Substitutions in a minibinder against ribosome-binding factor A

The binder covered a surface of bacterial ribosome-binding factor A made up of two helical stretches, a strand and neighbouring loops, where hydrophobic side chains lay among charged ones. All structures and binding outcomes here were computational estimates, and none was measured.

Target sequence: MASIRCERVSTLLQKEIGEILLKGLRDPRIGFVTVTGVEVTKDMRSAKVFVSILGDALVKKETMEALHHARPYIQNQLGTRIRLRFMPILHFYLDESGERGARIESLIQKLHLETK

Starting 76-residue binder: DDDDDDDDDGDDDDRRMRVRFMNRMARKLIRYLRRNGVRGRELREAALEQLRFPFRFFPKAFRRFLRNFDRLLAAQ

In the starting model, binder helix 1 ran from target Glu19 and Leu22, past target Phe32, to target Ile108. Helix 2 met target Thr34, Thr36, Arg100 and Arg103, and the following loop reached target Gln14 and Lys15. A script made each variant by substituting binder residues in the baseline, the best design so far.

1. F21D+A46Y+Q50L made the modelled interface deteriorate. In helix 2, Leu50 kept target Ile104 but lost glutamine's contacts with target Phe32 and Leu54. Tyr46 lay against target Leu107, while binder Glu45 lost its salt bridge to target Arg103. Asp21 put a charge beside target Leu22, possibly a further cost.

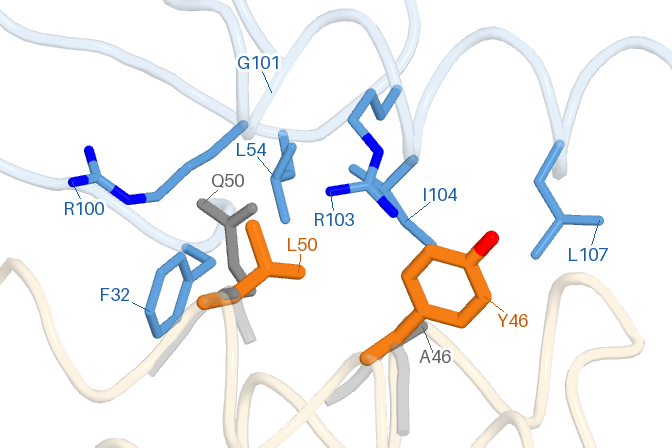
Q50L and A46Y near target Phe32, Ile104 and Leu107, with old side chains gray, new ones orange and target residues blue. The close-ups each come from a single predicted structure, whose polar contacts are dashed; the description keeps to bonds found in a majority of the models.

2. F53W+F55Y+R56Y had a strongly negative predicted effect. Binder Phe53 had rested on target Thr34, Thr36 and Arg100, Phe55 had touched target Leu22, and Arg56 had hydrogen-bonded to target Gln14. The variant could not be placed reliably, so its contacts were unknown.

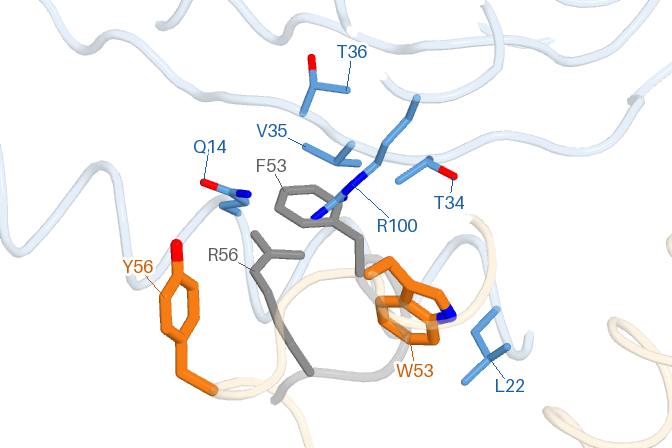
F53W and R56Y with target Gln14, Thr34, Thr36 and Arg100.

3. F21L+E42Q left the modelled interface about the same, and the baseline stood. Leu21 in helix 1 covered target Leu22 and Lys23 as phenylalanine had, suggesting that the ring was dispensable. Gln42 retained the contact with target Leu107.

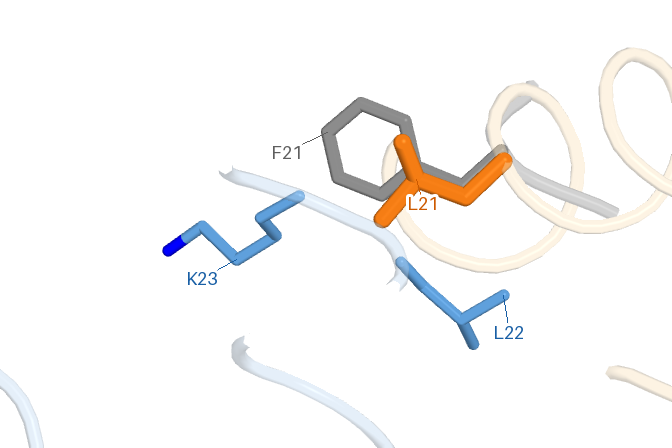
F21L beside target Leu22 and Lys23.

4. With F21L+M22F+A46L, the modelled interface deteriorated. Binder positions 21 and 22 kept their partners, and Leu46 only grazed target Ile104 and Leu107. The cost may have been indirect: binder Glu45, Gln50 and Phe58 lost target Arg103, Phe32 and Glu19, respectively.

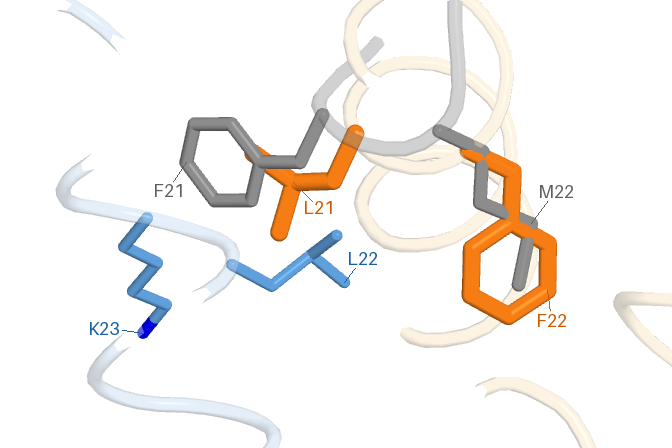
F21L and M22F beside target Leu22 and Lys23.

5. D2E+F21L+P54K improved the modelled interface and became the baseline. Pro54 in helix 2 had touched only target Thr34; lysine also lay against target Phe32 and hydrogen-bonded to the backbone of target Val33. Binder Arg56 gained a backbone bond to target Val35. Glu2 made no steady contact and Leu21 kept the same partners, so lysine's reach and donor group were the likeliest explanation, though K54 was never introduced alone.

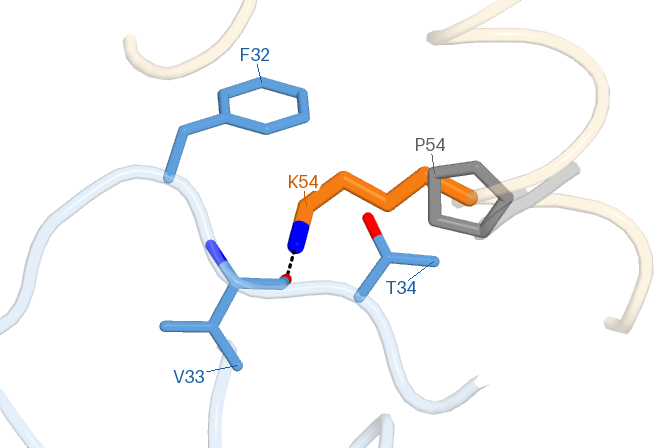
P54K with target Phe32, Val33 and Thr34.

6. The predicted effect of L21M+Y32H was neutral, and neither was kept. In helix 1, Met21 held target Leu22 but not Lys23, while His32 held target Leu54 but not Gly55 or Ile108. The contacts did not explain why these losses were tolerated.

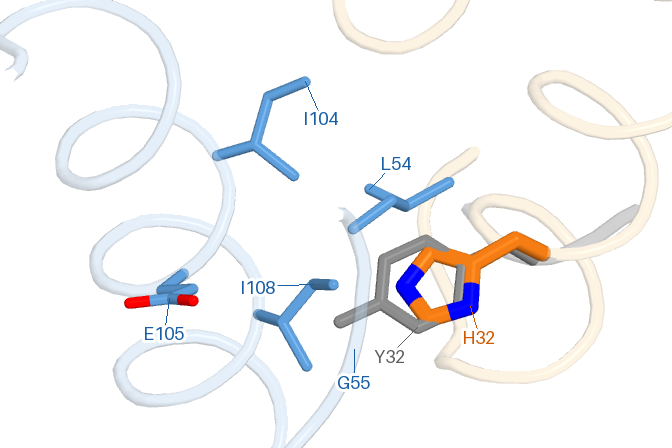
Y32H near target Leu54, Gly55 and Ile108.

7. D7E+L51F+F58L made little difference to the modelled interface, leaving the baseline in place. Glu7 had no steady partner, and Phe51 met target Phe32 just as leucine had. In the loop, Leu58 merely brushed target Glu19, where phenylalanine had made fuller contact.

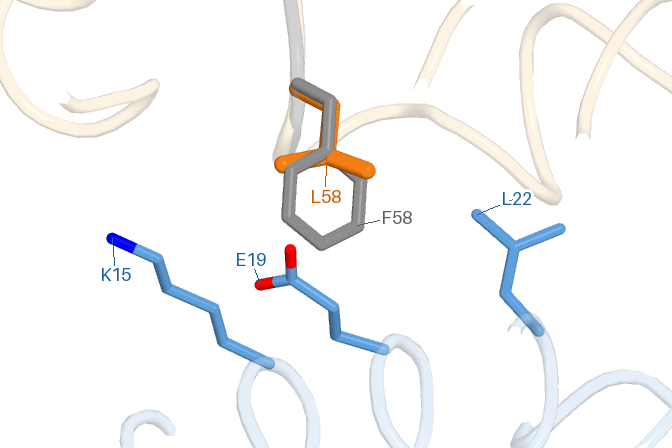
F58L near target Lys15, Glu19 and Leu22.

8. D3A+Y32F had a positive predicted effect, and both were carried forward. Binder Phe32 touched the same target residues as tyrosine: Leu54, Gly55 and Ile108. Shedding the hydroxyl may have suited this largely nonpolar patch. Ala3 made no steady contact, but removing a charge from the acidic tail could also have contributed.

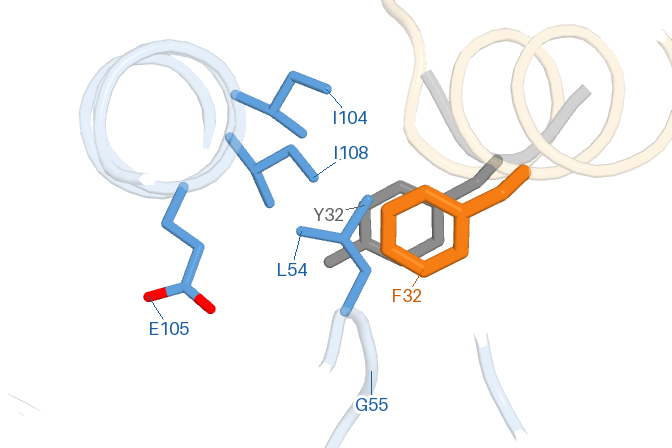
Y32F with target Leu54, Gly55 and Ile108.

9. The modelled interface deteriorated with M17E+F32Y+K54V. Val54 kept target Thr34 but lost target Phe32 and the bond to Val33, consistent with a need for lysine's length and amine. Glu17 loosened the contact methionine had made with target Lys23. The restored Tyr32 hydrogen-bonded to the backbone of target Gly55, which did not rescue the variant.

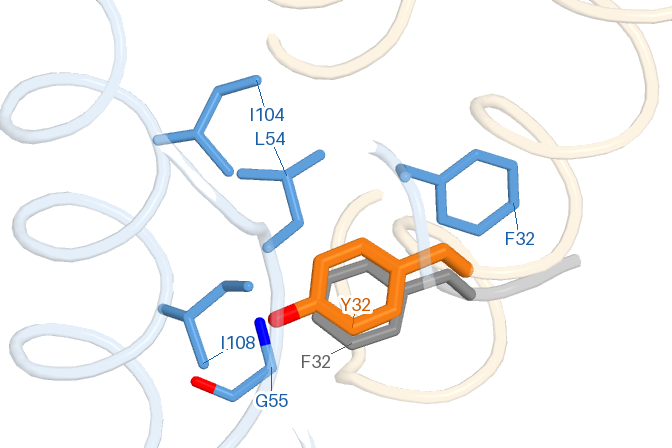
Binder F32Y near target Phe32, Leu54, Gly55 and Ile108.

10. For L21V+N36I+G37R, the predicted effect was strongly negative. The shorter Val21 lost target Lys23, but Ile36 still met target Ile108 and Arg37 only skimmed target Leu111. These contacts hardly explained so large a decline. Replacing glycine in the loop after helix 1, or putting β-branched residues in that helix, may have strained the binder.

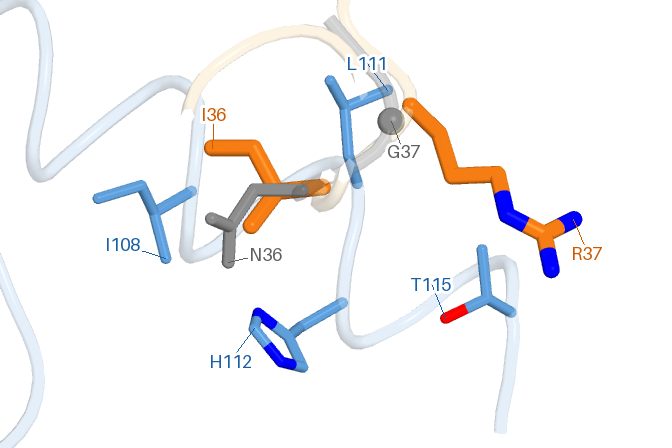
N36I and G37R near target Ile108, Leu111 and His112.

11. N36K+F53N+F57L caused the modelled interface to deteriorate sharply. Lys36 stayed on target Ile108, but Asn53 lost target Thr34 and Thr36, and Leu57 lost target Thr11. Binder Arg56 also gave up its bond to target Gln14. The two rings had probably supplied broad surfaces that smaller side chains could not match.

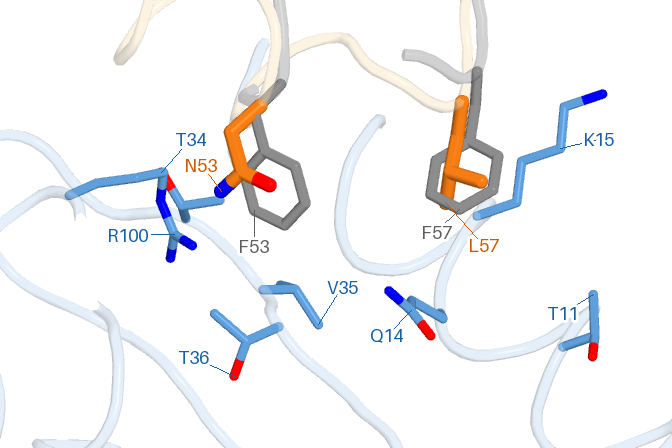
F53N and F57L with target Thr11, Gln14, Thr34 and Thr36.

12. E42Q+F53L+F57N had a large negative predicted effect. Gln42 remained peripheral. Leu53 left the target strand, Asn57 retained only target Lys15, and binder Arg56 again lost target Gln14. Leucine had now failed to reproduce either ring's contacts, suggesting that shape mattered as well as hydrophobicity.

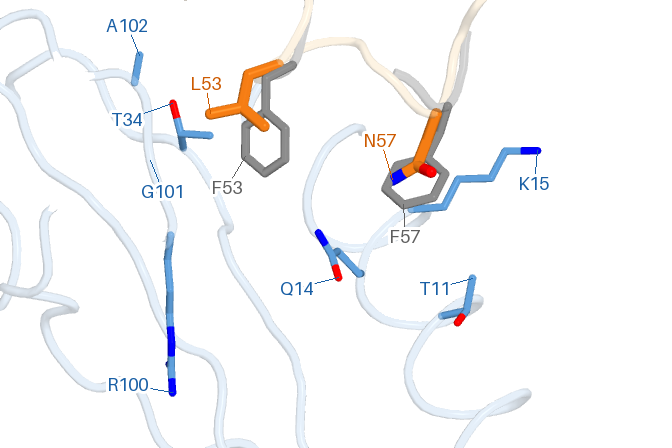
F53L and F57N with target Gln14, Lys15, Thr34 and Arg100.

13. With E42Q+R56H+F58Y, the modelled interface deteriorated greatly. His56 made neither of arginine's hydrogen bonds, to target Gln14 and the Val35 backbone, presumably for lack of reach. Tyr58 gained a hydrogen bond to target Glu19 but lost target Lys15. Binder Arg18 also came close to the like-charged target Lys23.

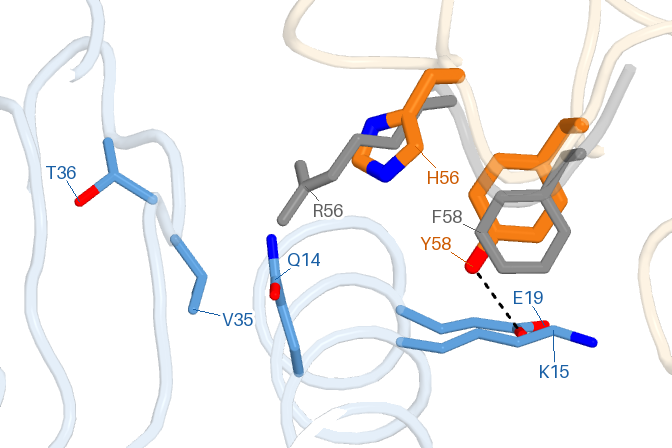
F58Y and R56H near target Gln14, Glu19 and Val35.

14. With M25Q+A46L+N68G, the modelled interface improved, giving a new baseline. In helix 2, Leu46 settled against target Arg103 and Ile104, which alanine had scarcely reached, and binder Glu49 and Gln50 gained contacts with target Arg100. Gln25 kept target Leu22, while Gly68 in helix 3 had no steady partner. A46L had not packed this way in variant 4, so any benefit apparently depended on its surroundings.

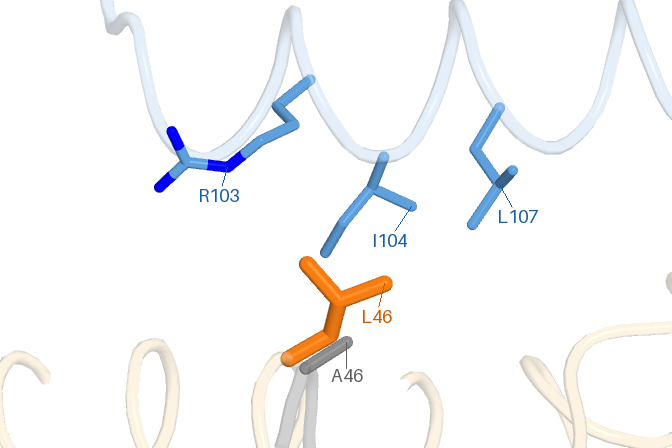
A46L with target Arg103, Ile104 and Leu107.

15. The predicted effect of M17Q+E49D+L51Y was strongly negative, and no dependable binding arrangement emerged. Shortening binder Glu49 may have broken its salt bridge to target Arg103, and Tyr51 may have fitted poorly against target Phe32. Bulk alone seemed an unlikely cause at 51, where phenylalanine had been tolerated.

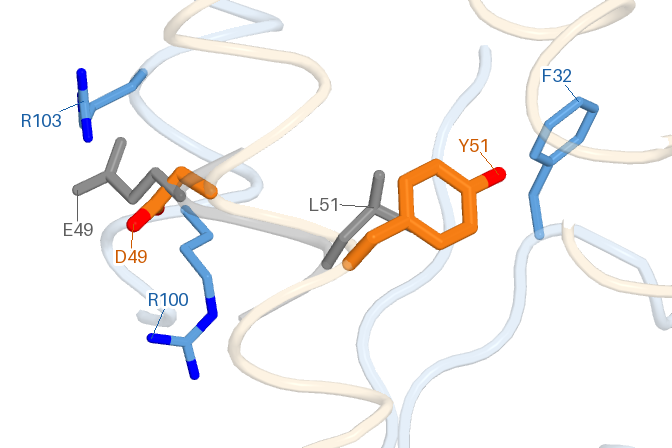
E49D and L51Y with target Phe32, Arg100 and Arg103.

16. E49W+F53W+F57I made the modelled interface deteriorate severely. Trp49 touched target Arg100, Arg103 and Ile104 but could not replace the salt bridge. Trp53 lost target Thr34 and Thr36, and Ile57 kept only target Lys15. A larger ring thus seemed no substitute for binder Phe53.

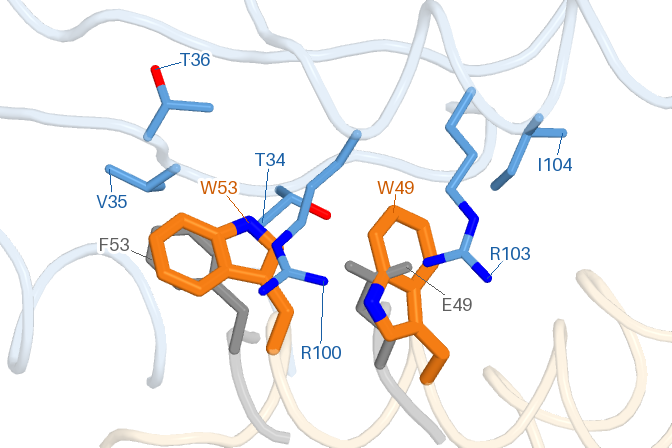
F53W and E49W near target Thr34, Thr36, Arg100 and Arg103.

17. L29Y+Q50E+L51I had a strongly negative predicted effect. Glu50 gained a salt bridge to target Arg100 and a hydrogen bond to target Thr34, but left target Ile104, and Ile51 lost target Phe32. Tyr29 added target Leu54, while binder Lys28, Phe32 and Leu33 lost target Ile30, Gly55 and Ile104, respectively. Disturbed packing probably outweighed the new polar bonds.

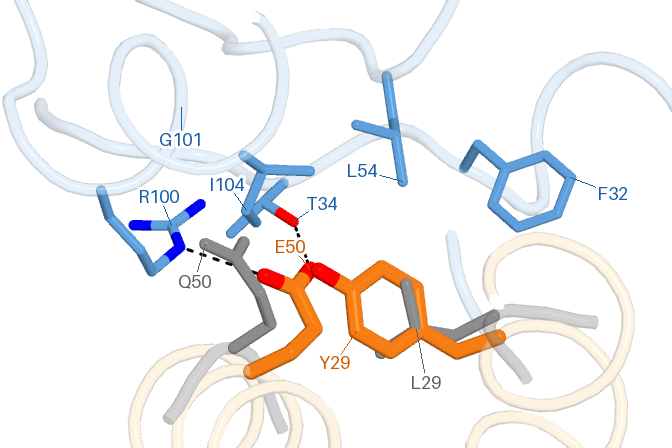
Q50E and L29Y with target Phe32, Thr34, Leu54 and Arg100.

18. Under K28N+V38A, the modelled interface deteriorated sharply, and the binder adopted a different pose. Lys28 in helix 1 had bonded to the backbone of target Ile30 and Gly31; asparagine instead met target Gly55 and Asp56. Binder loop position 38 moved from target Leu107 to Leu111. Either original side chain may have helped position the binder.

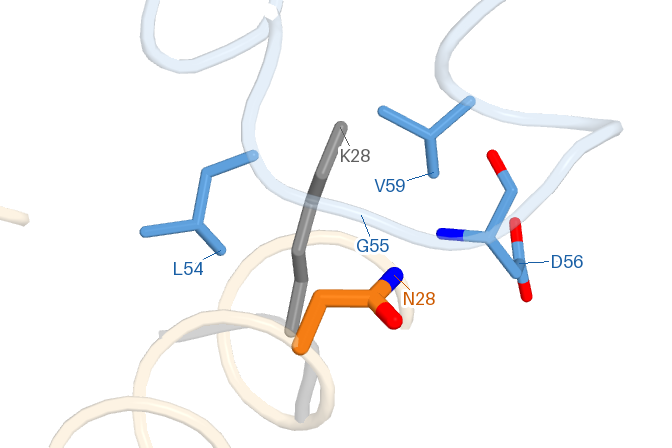
K28N near target Leu54, Gly55 and Asp56, with the old binder laid onto the new pose.

19. L29K+G37E+V38A produced a large negative predicted effect, with no trustworthy placement of the binder. Leu29 had lain against target Phe32, a hydrophobic contact that a charge might disrupt. The variant also replaced the loop glycine and trimmed the side chain facing target Leu107, so the cause remained unresolved.

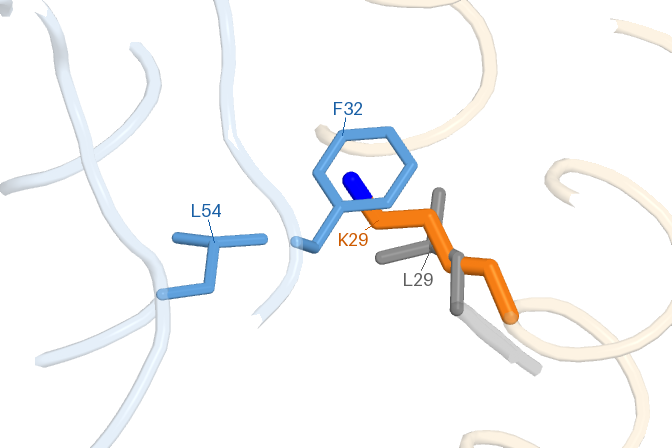
L29K near target Phe32 and Leu54, with the variant laid onto the earlier design's pose.

The best design was variant 14, carrying D2E+D3A+F21L+M25Q+Y32F+A46L+P54K+N68G. Its interface was confidently predicted and greatly improved over the start.

Final sequence: DEADDDDDDGDDDDRRMRVRLMNRQARKLIRFLRRNGVRGRELRELALEQLRFKFRFFPKAFRRFLRGFDRLLAAQ

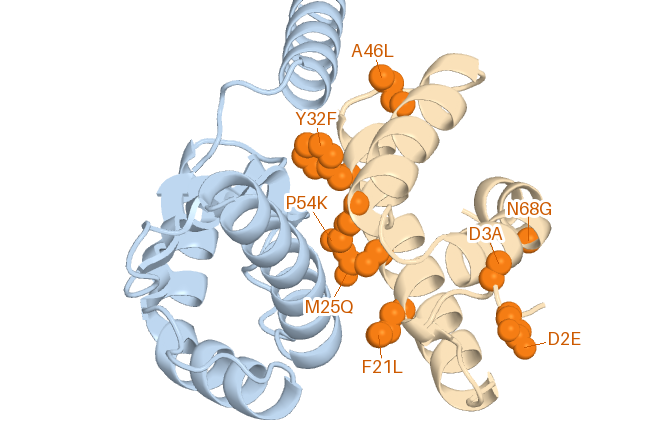
The final complex, with the target pale blue, the binder pale orange and side chains that differ from the start as orange spheres.

The predictions favored a hydrophobic centre: binder Leu29 and Leu51 against target Phe32, binder Phe32 against target Leu54 and Ile108, and, in the right context, Leu46 against target Ile104. They favored phenylalanine at 53, over the target strand, and at 57, beside target Gln14 and Lys15. Long donors at 28, 54 and 56 reached the target backbone, and binder Glu49 paired with target Arg103. Binder position 21 accepted phenylalanine, leucine or methionine.

The predictions argued against resizing the rings at 53 and 57, shortening the donors, adding polar groups at 29, or replacing binder Gly37, Val38, Glu49 or Gln50. Because substitutions always came in groups, each single-position preference remained an inference.